# Side-chain choices in a minibinder against aspartate carbamoyltransferase

This site on a bacterial aspartate carbamoyltransferase poses a problem of mixed chemistry. Methionines and histidines lie among acidic and basic side chains on a mostly helical surface, so a binder has to cover nonpolar atoms without leaving buried polar groups unpaired.

Target sequence: MLKNHIWLLISMATLAWVVSGCTTATADRQEQVAEAGAEVMPFDLERTTHIFEKLDNGGLQQVISDDGDAAQIAFIREHLTEEAERFRQGDFHDPAMIHGEDMAGLHELMMGADGLTIQYSDLENGGQLLYTTEDSALVTALHAWFDQQLADHGDHAQAQRPETDVSP

Starting minibinder, 88 residues: SALAERIRGAMRRAAKMAEAFLKKYPDNPAAREILEIFRRALAGEGLDLEALKRALERFRRSAGEGGEDHRRLYIDVKGHVEYVEAHQ

Predicted starting complex, target first:
């Protein structure tokens, strides 16, 4: 009887320790990324939601103000417009500053930038970049790059757009 | 091939960025060597990876001047080195 209770407590403690350890390491990485992002991005990361949605022929990136503040929305739109032009030229300086120079997929995207089409659009509360390509190697690199962004931004990033389609 | 054309395009952008850097900061021997390495590659002599790695390291050590311009060139050239090493 007592032996079974001890085993259960040890099992629960072991599980909690493993979860706690993983959470702590991830939180340290995400905090470093947030600090670097604050030096580069003109909007407040803590007040935004980032979408990195994989598409069959590319990817969709959205940045949305969580509170609809007009100044934050303007900063988001301006930043994404500038990033689109820089990325078209193979200039990935800002993500390299934020996430490190060895981001997954980054060097393939830099070398293959002429093979990407990048389209900016306004959103009601932010902006988006649509990345498309006919080159499957660039799709693979873009998806790896999105995975790194999702990991680094934690709760501020999502792999899919918020549910807005309530299916007829 | 479409890949070879894209890599050539990336090398042209790197050379242009090094030229722009040298217009602002003409007394940077590492940047000048980087430019010459890409120009020779674009002329069909191939990319001298080992020379580029050495020039990139010397360029990194000159980071006291150039600020964002230095950082942008460094990241671009490092991208070329890492890409070629991964695809050897």
């Amino acid at each position: 009887m007592l032996k079974n209770h001890i085993w259960l407590l040890i099992s629960m403690a072991t599980l909690a320790w493993v979860v706690s350890g993983c959470t702590t390491a991830t939180a340290d990485r995400q905090e470093q990324v947030a600090e670097a992002g604050a030096e580069v991005m003109p909007f407040d990361l803590e007040r935004t939601t980032h979408i990195f949605e994989k598409l069959d022929n590319g990817g969709l990136q959205q940045v949305i103000s969580d509170d609809g503040d007009a100044a934050q929305i303007a900063f988001i739109r301006e930043h994404l417009t500038e990033e689109a032009e820089r990325f078209r030229q193979g200039d990935f300086h800002d993500p390299a500053m934020i996430h490190g120079e060895d981001m997954a997929g980054l060097h393939e995207l830099m070398m293959g930038a002429d093979g990407l089409t990048i389209q900016y659009s306004d959103l009601e509360n932010g902006g988006q970049l649509l990345y498309t390509t006919e080159d499957s190697a660039l799709v693979t690199a873009l998806h790896a790059w999105f995975d790194q962004q999702l990991a680094d931004h934690g709760d501020h990033a999502q792999a899919q757009r918020p549910e807005t389609d309530v299916s007829p | 091939s479409a890949l070879a054309e894209r890599i050539r395009g990336a090398m042209r952008r790197a050379a242009k960025m090094a030229e722009a850097f040298l217009k602002k900061y003409p007394d940077n021997p590492a940047a000048r060597e980087i430019l010459e390495i890409f120009r020779r590659a674009l002329a069909g002599e191939g990319l001298d990876l080992e020379a580029l790695k050495r020039a990139l390291e010397r360029f990194r050590r000159s980071a006291g001047e150039g600020g964002e311009d230095h950082r942008r060139l460094y990241i671009d050239v490092k991208g070329h080195v890492e890409y070629v090493e991964a695809h050897q």

Nothing here is measured; all structures and binding effects are computational predictions.

The binder meets the target with helices 1 and 4. Each step makes a mutation in the working design, meaning the best variant so far, and is judged against it.

## Step 1: H80F

With H80F, predicted binding is greatly reduced. H80, on binder helix 4, rests against target M111, whereas the phenylalanine variant cannot be placed on the target with confidence. That leaves no new contacts to interpret, and histidine stays.

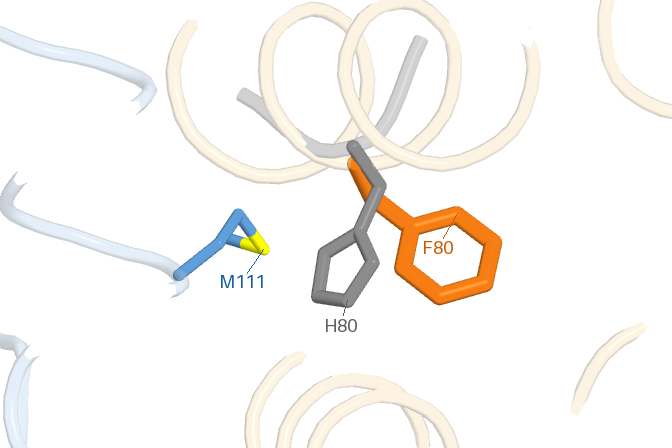
H80F beside target M111, with the old side chain gray, the new one orange and target residues blue. Throughout, dashed lines are the polar contacts of just the one model drawn; the description keeps to bonds found in a majority of the models.

## Step 2: R71S

The R71S variant is predicted to bind better. On helix 4, the long arginine lies against target M97; serine instead touches target H93 and hydrogen-bonds to it. A short polar group may suit this spot because it gives up little flexibility on binding. Other contacts shift too: binder R13 gains a hydrogen bond to the target M111 backbone, and binder M17 meets target D91. R71S enters the working design.

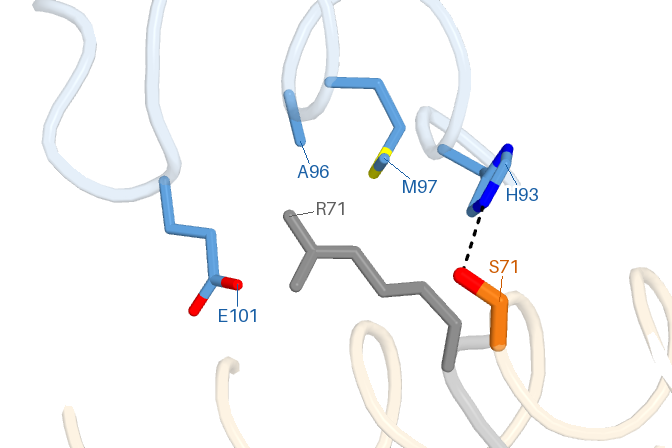
R71S with target H93, A96, M97 and E101.

## Step 3: A10Q

A10Q reduces predicted binding. Alanine on helix 1 sits against target M111. Glutamine keeps that contact and adds a hydrogen bond to the target Q89 backbone, but binder R13 loses its bonds to the backbone of target M110 and M111. The larger residue seems to displace a more useful neighbor, so alanine remains.

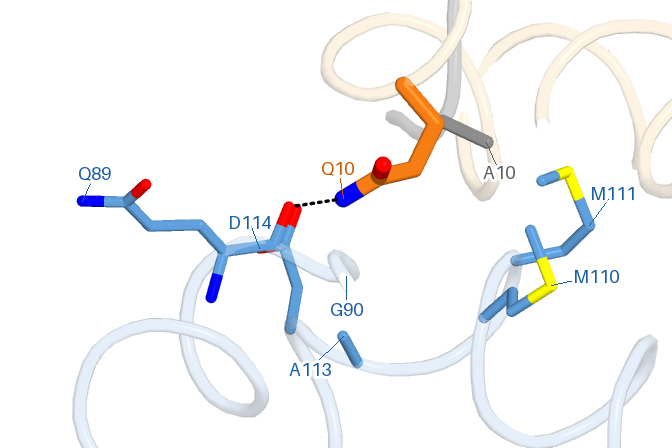
A10Q near target Q89, M110, M111 and D114.

## Step 4: D76P

The design carrying D76P is predicted to bind far worse and is set aside. Aspartate only grazes target G90 and M110, yet the proline variant yields no reliable complex. Proline lacks the backbone NH used in helical hydrogen bonding, so it probably distorts helix 4.

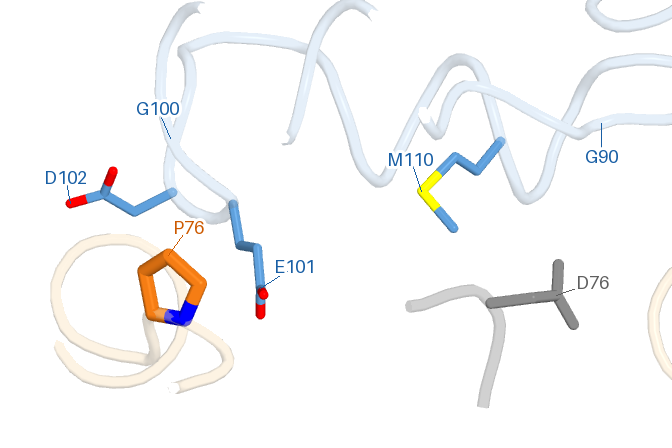
D76P laid onto the earlier design's pose, near target G90, E101 and M110.

## Step 5: H80Y

Predicted binding is reduced by H80Y. Tyrosine still contacts target M111, but binder R13 loses its salt bridge to target D114 and its bond to the M111 backbone. Binder E82 also loses a hydrogen bond to target H107. The new ring may shift how both helices sit, and it is not kept.

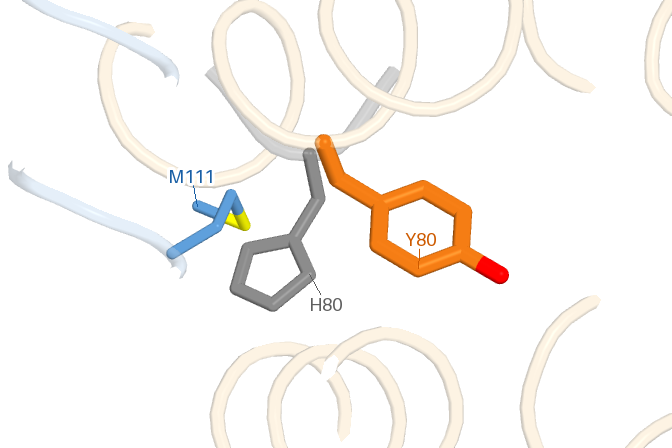
H80Y next to target M111.

## Step 6: R72W

With R72W, the binder is predicted to bind worse. This helix 4 arginine forms salt bridges with target D91 and D94, despite lying near the positive target R86. Tryptophan spreads across target D91, F92, H93 and M110 but cannot pair with a charge. The new packing apparently fails to repay the lost salt bridges, and arginine stays.

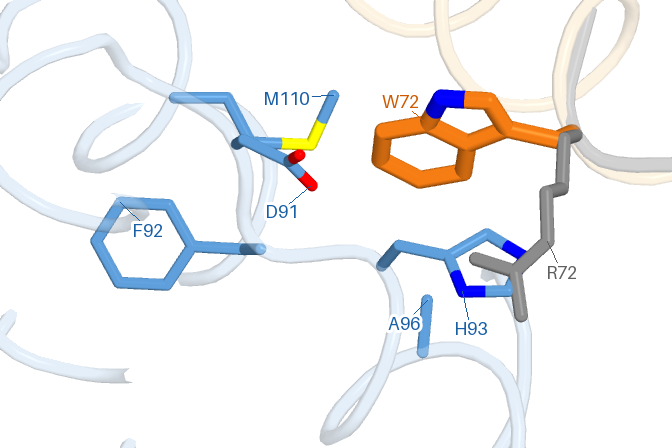
R72W with target D91, F92, H93 and M110, the old binder laid onto the new pose.

## Step 7: H80F with R71S present

H80F, now made alongside R71S, lowers predicted binding and is dropped. This time phenylalanine is modelled against target M111. As with tyrosine, binder R13 loses its links to target D114 and the M111 backbone, suggesting that an aromatic ring alone cannot stand in for histidine.

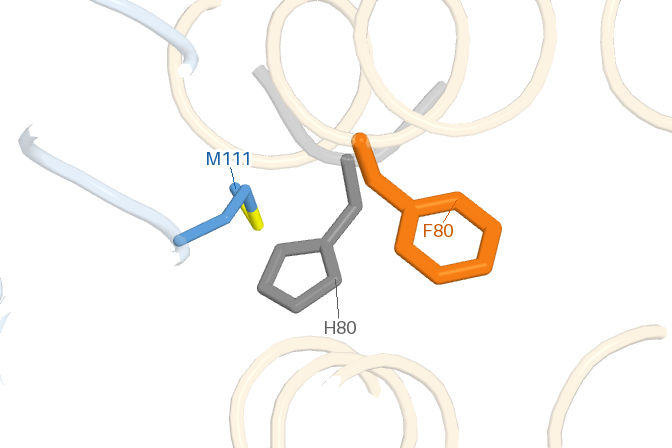
H80F alongside target M111.

## Step 8: R13I

R13I sharply reduces predicted binding. From helix 1, arginine hydrogen-bonds to the backbone of target Q89, M110 and M111 and pairs with target D114. Isoleucine merely leans on target Q89 and G90. Its side chain has neither charge nor hydrogen-bond donors, which likely explains the loss. R13 is retained.

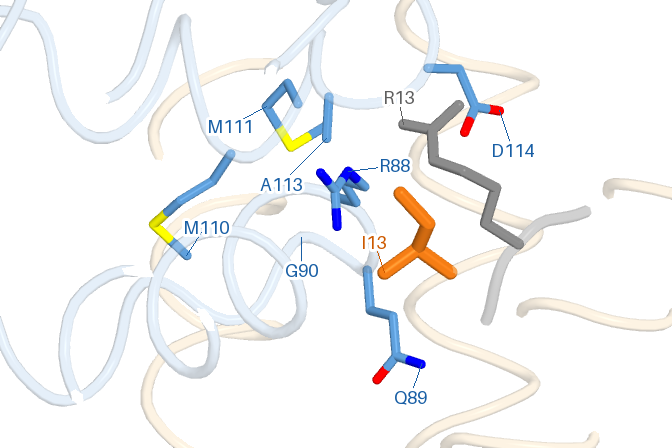
R13I among target Q89, G90, M110, M111 and D114.

## Step 9: H80I

The H80I variant is predicted to bind much worse. Isoleucine still touches target M111, but binder R13 loses its bond to that residue's backbone, and binder M17 and S71 lose packing contacts. Aromatic and branched replacements all fall short, so histidine's compact, polar ring may help seat the interface. It stays.

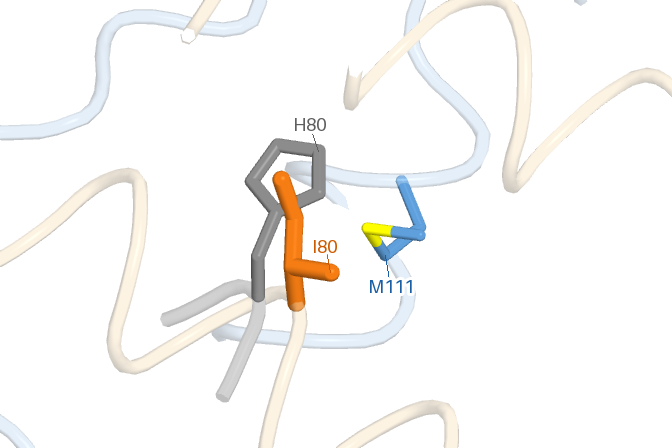
H80I beside target M111.

## Step 10: G79M

Predicted binding is greatly improved by G79M. Glycine on helix 4 hardly reaches the target, while methionine nestles against target L106, H107 and M110. Its flexible, nonpolar chain plausibly fills empty space, and methionine also favors a helix more than glycine does. Although binder I75 loses contact with target A96, G79M joins R71S in the working design.

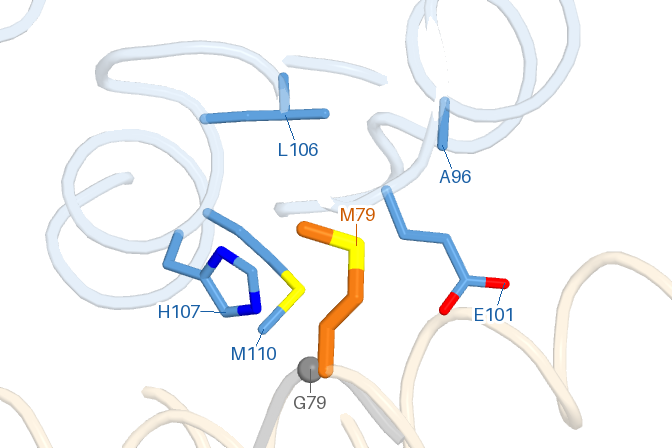
G79M with target L106, H107 and M110.

## Step 11: A10I

A10I brings a large drop in predicted binding and is discarded. Alanine fits against target M111, but the isoleucine variant has no dependable placement, so contacts cannot explain the result. Together with A10Q, it suggests that this position has little spare room.

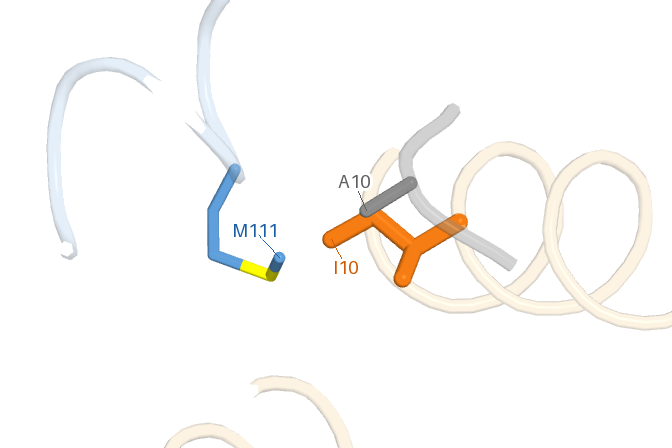
A10I next to target M111.

## Step 12: R6H

R6H leaves predicted binding about the same. Arginine on helix 1 touches target M111 and G112 and forms a salt bridge with target D135. Histidine keeps the G112 contact and hydrogen-bonds to D135, which appears to be a fair exchange. The working design keeps R6.

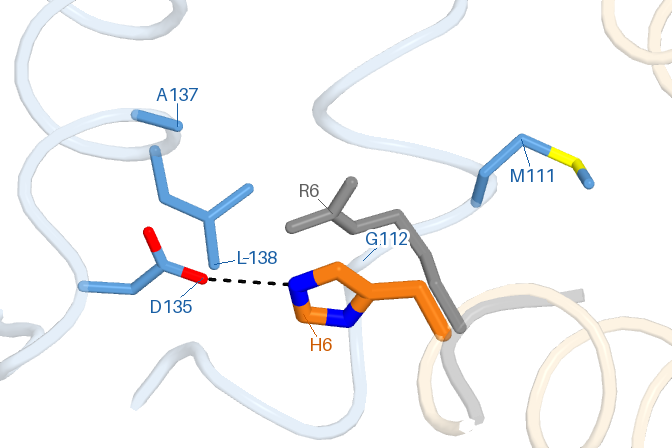
R6H near target M111, G112 and D135.

## Step 13: E82T

After E82T, predicted binding is essentially unchanged. Glutamate on helix 4 hydrogen-bonds to target H107 but lies near another acid, target E101. Threonine simply rests on H107. Relief from repulsion may offset the lost bond, and the mutation is not carried forward.

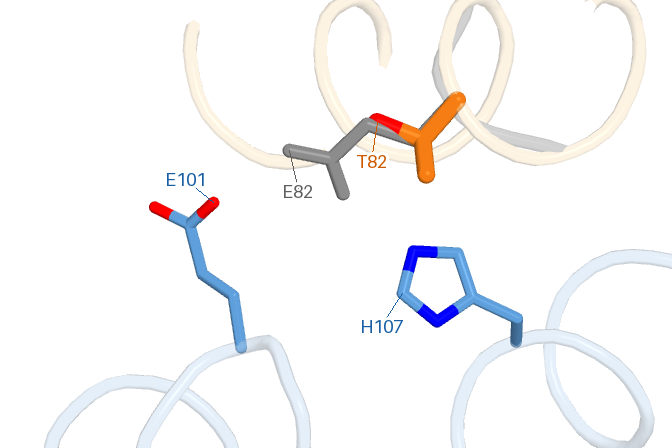
E82T with target E101 and H107.

## Step 14: E68D

The E68D variant is predicted to bind about as well as the working design. Glutamate on helix 4 sits near the like charge of target D94, and the shorter aspartate just brushes target H93. Neither seems to contribute much in these models, and E68 stays.

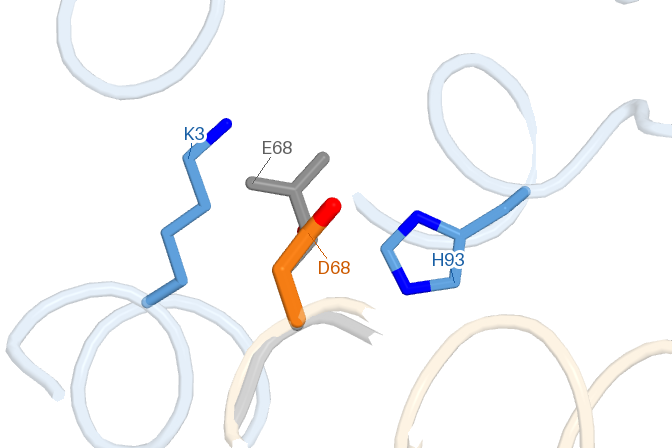
E68D with target K3 and H93, the old binder laid onto the new pose.

## Step 15: M17R

M17R makes no appreciable difference to predicted binding. On helix 1, methionine's contact with target D91 gives way to a hydrogen bond from arginine to the target Q89 backbone, while binder R13 loses touch with target A113. These changes may cancel, and methionine remains.

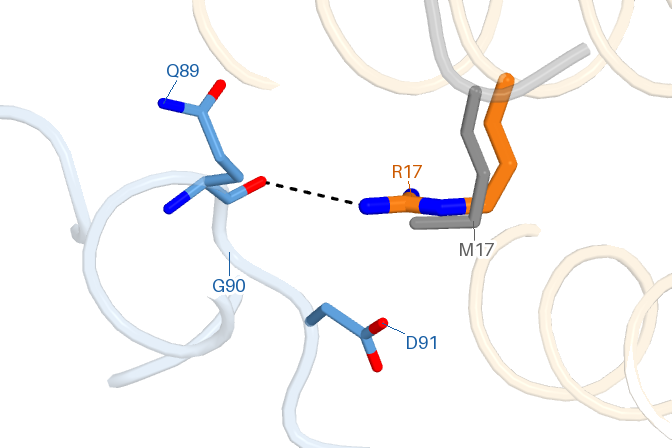
M17R beside target Q89, G90 and D91.

## Step 16: D76T

D76T improves predicted binding and enters the working design. Threonine, like aspartate, only skims target G90 and M110, so its direct contacts do not explain the gain. Elsewhere, binder E68 gains a salt bridge with target R86. Removing a negative charge near an acidic surface may help, provided the replacement preserves helix 4, as proline probably does not.

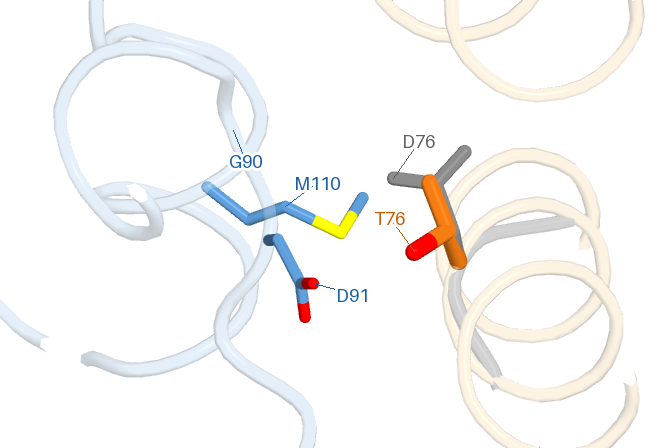
D76T near target G90, D91 and M110.

## The design with R71S, D76T and G79M

The best design of the series combines R71S, D76T and G79M. It is predicted to bind far better than the start, with a confidently modelled interface.

Final sequence: SALAERIRGAMRRAAKMAEAFLKKYPDNPAAREILEIFRRALAGEGLDLEALKRALERFRRSAGEGGEDHSRLYITVKMHVEYVEAHQ

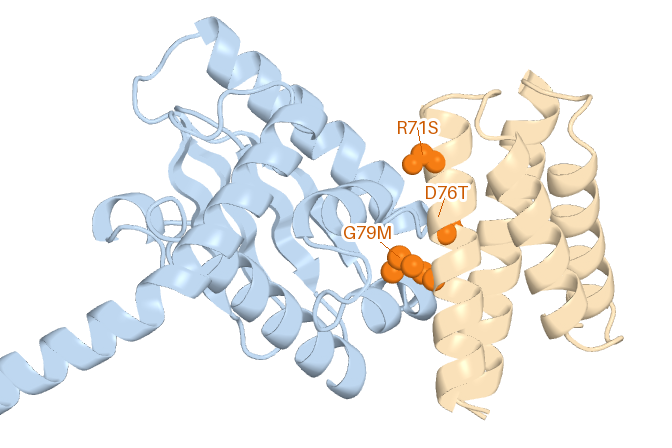
The whole final complex, with the target pale blue, the binder pale orange and side chains that differ from the start as orange spheres.

## What this target wants from a binder

On binder helix 1, the predictions favor arginine at position 13, bonded to the target backbone and target D114, with a small alanine nearby at 10. On helix 4, they favor methionine at 79 against target L106, H107 and M110, histidine at 80 against target M111, and arginine at 72 facing target D91 and D94. Short, neutral polar residues suit 71 and 76: serine to reach target H93, and threonine in place of an acid.

Binder R12, I75, K78 and Y83 add contacts in the final model but are untested, while positions 6, 17, 68 and 82 each tolerate the replacement tried. The predictions argue against bulk at 10, proline at 76, larger rings or isoleucine at 80, and trading the charged contacts at 13 or 72 for nonpolar packing.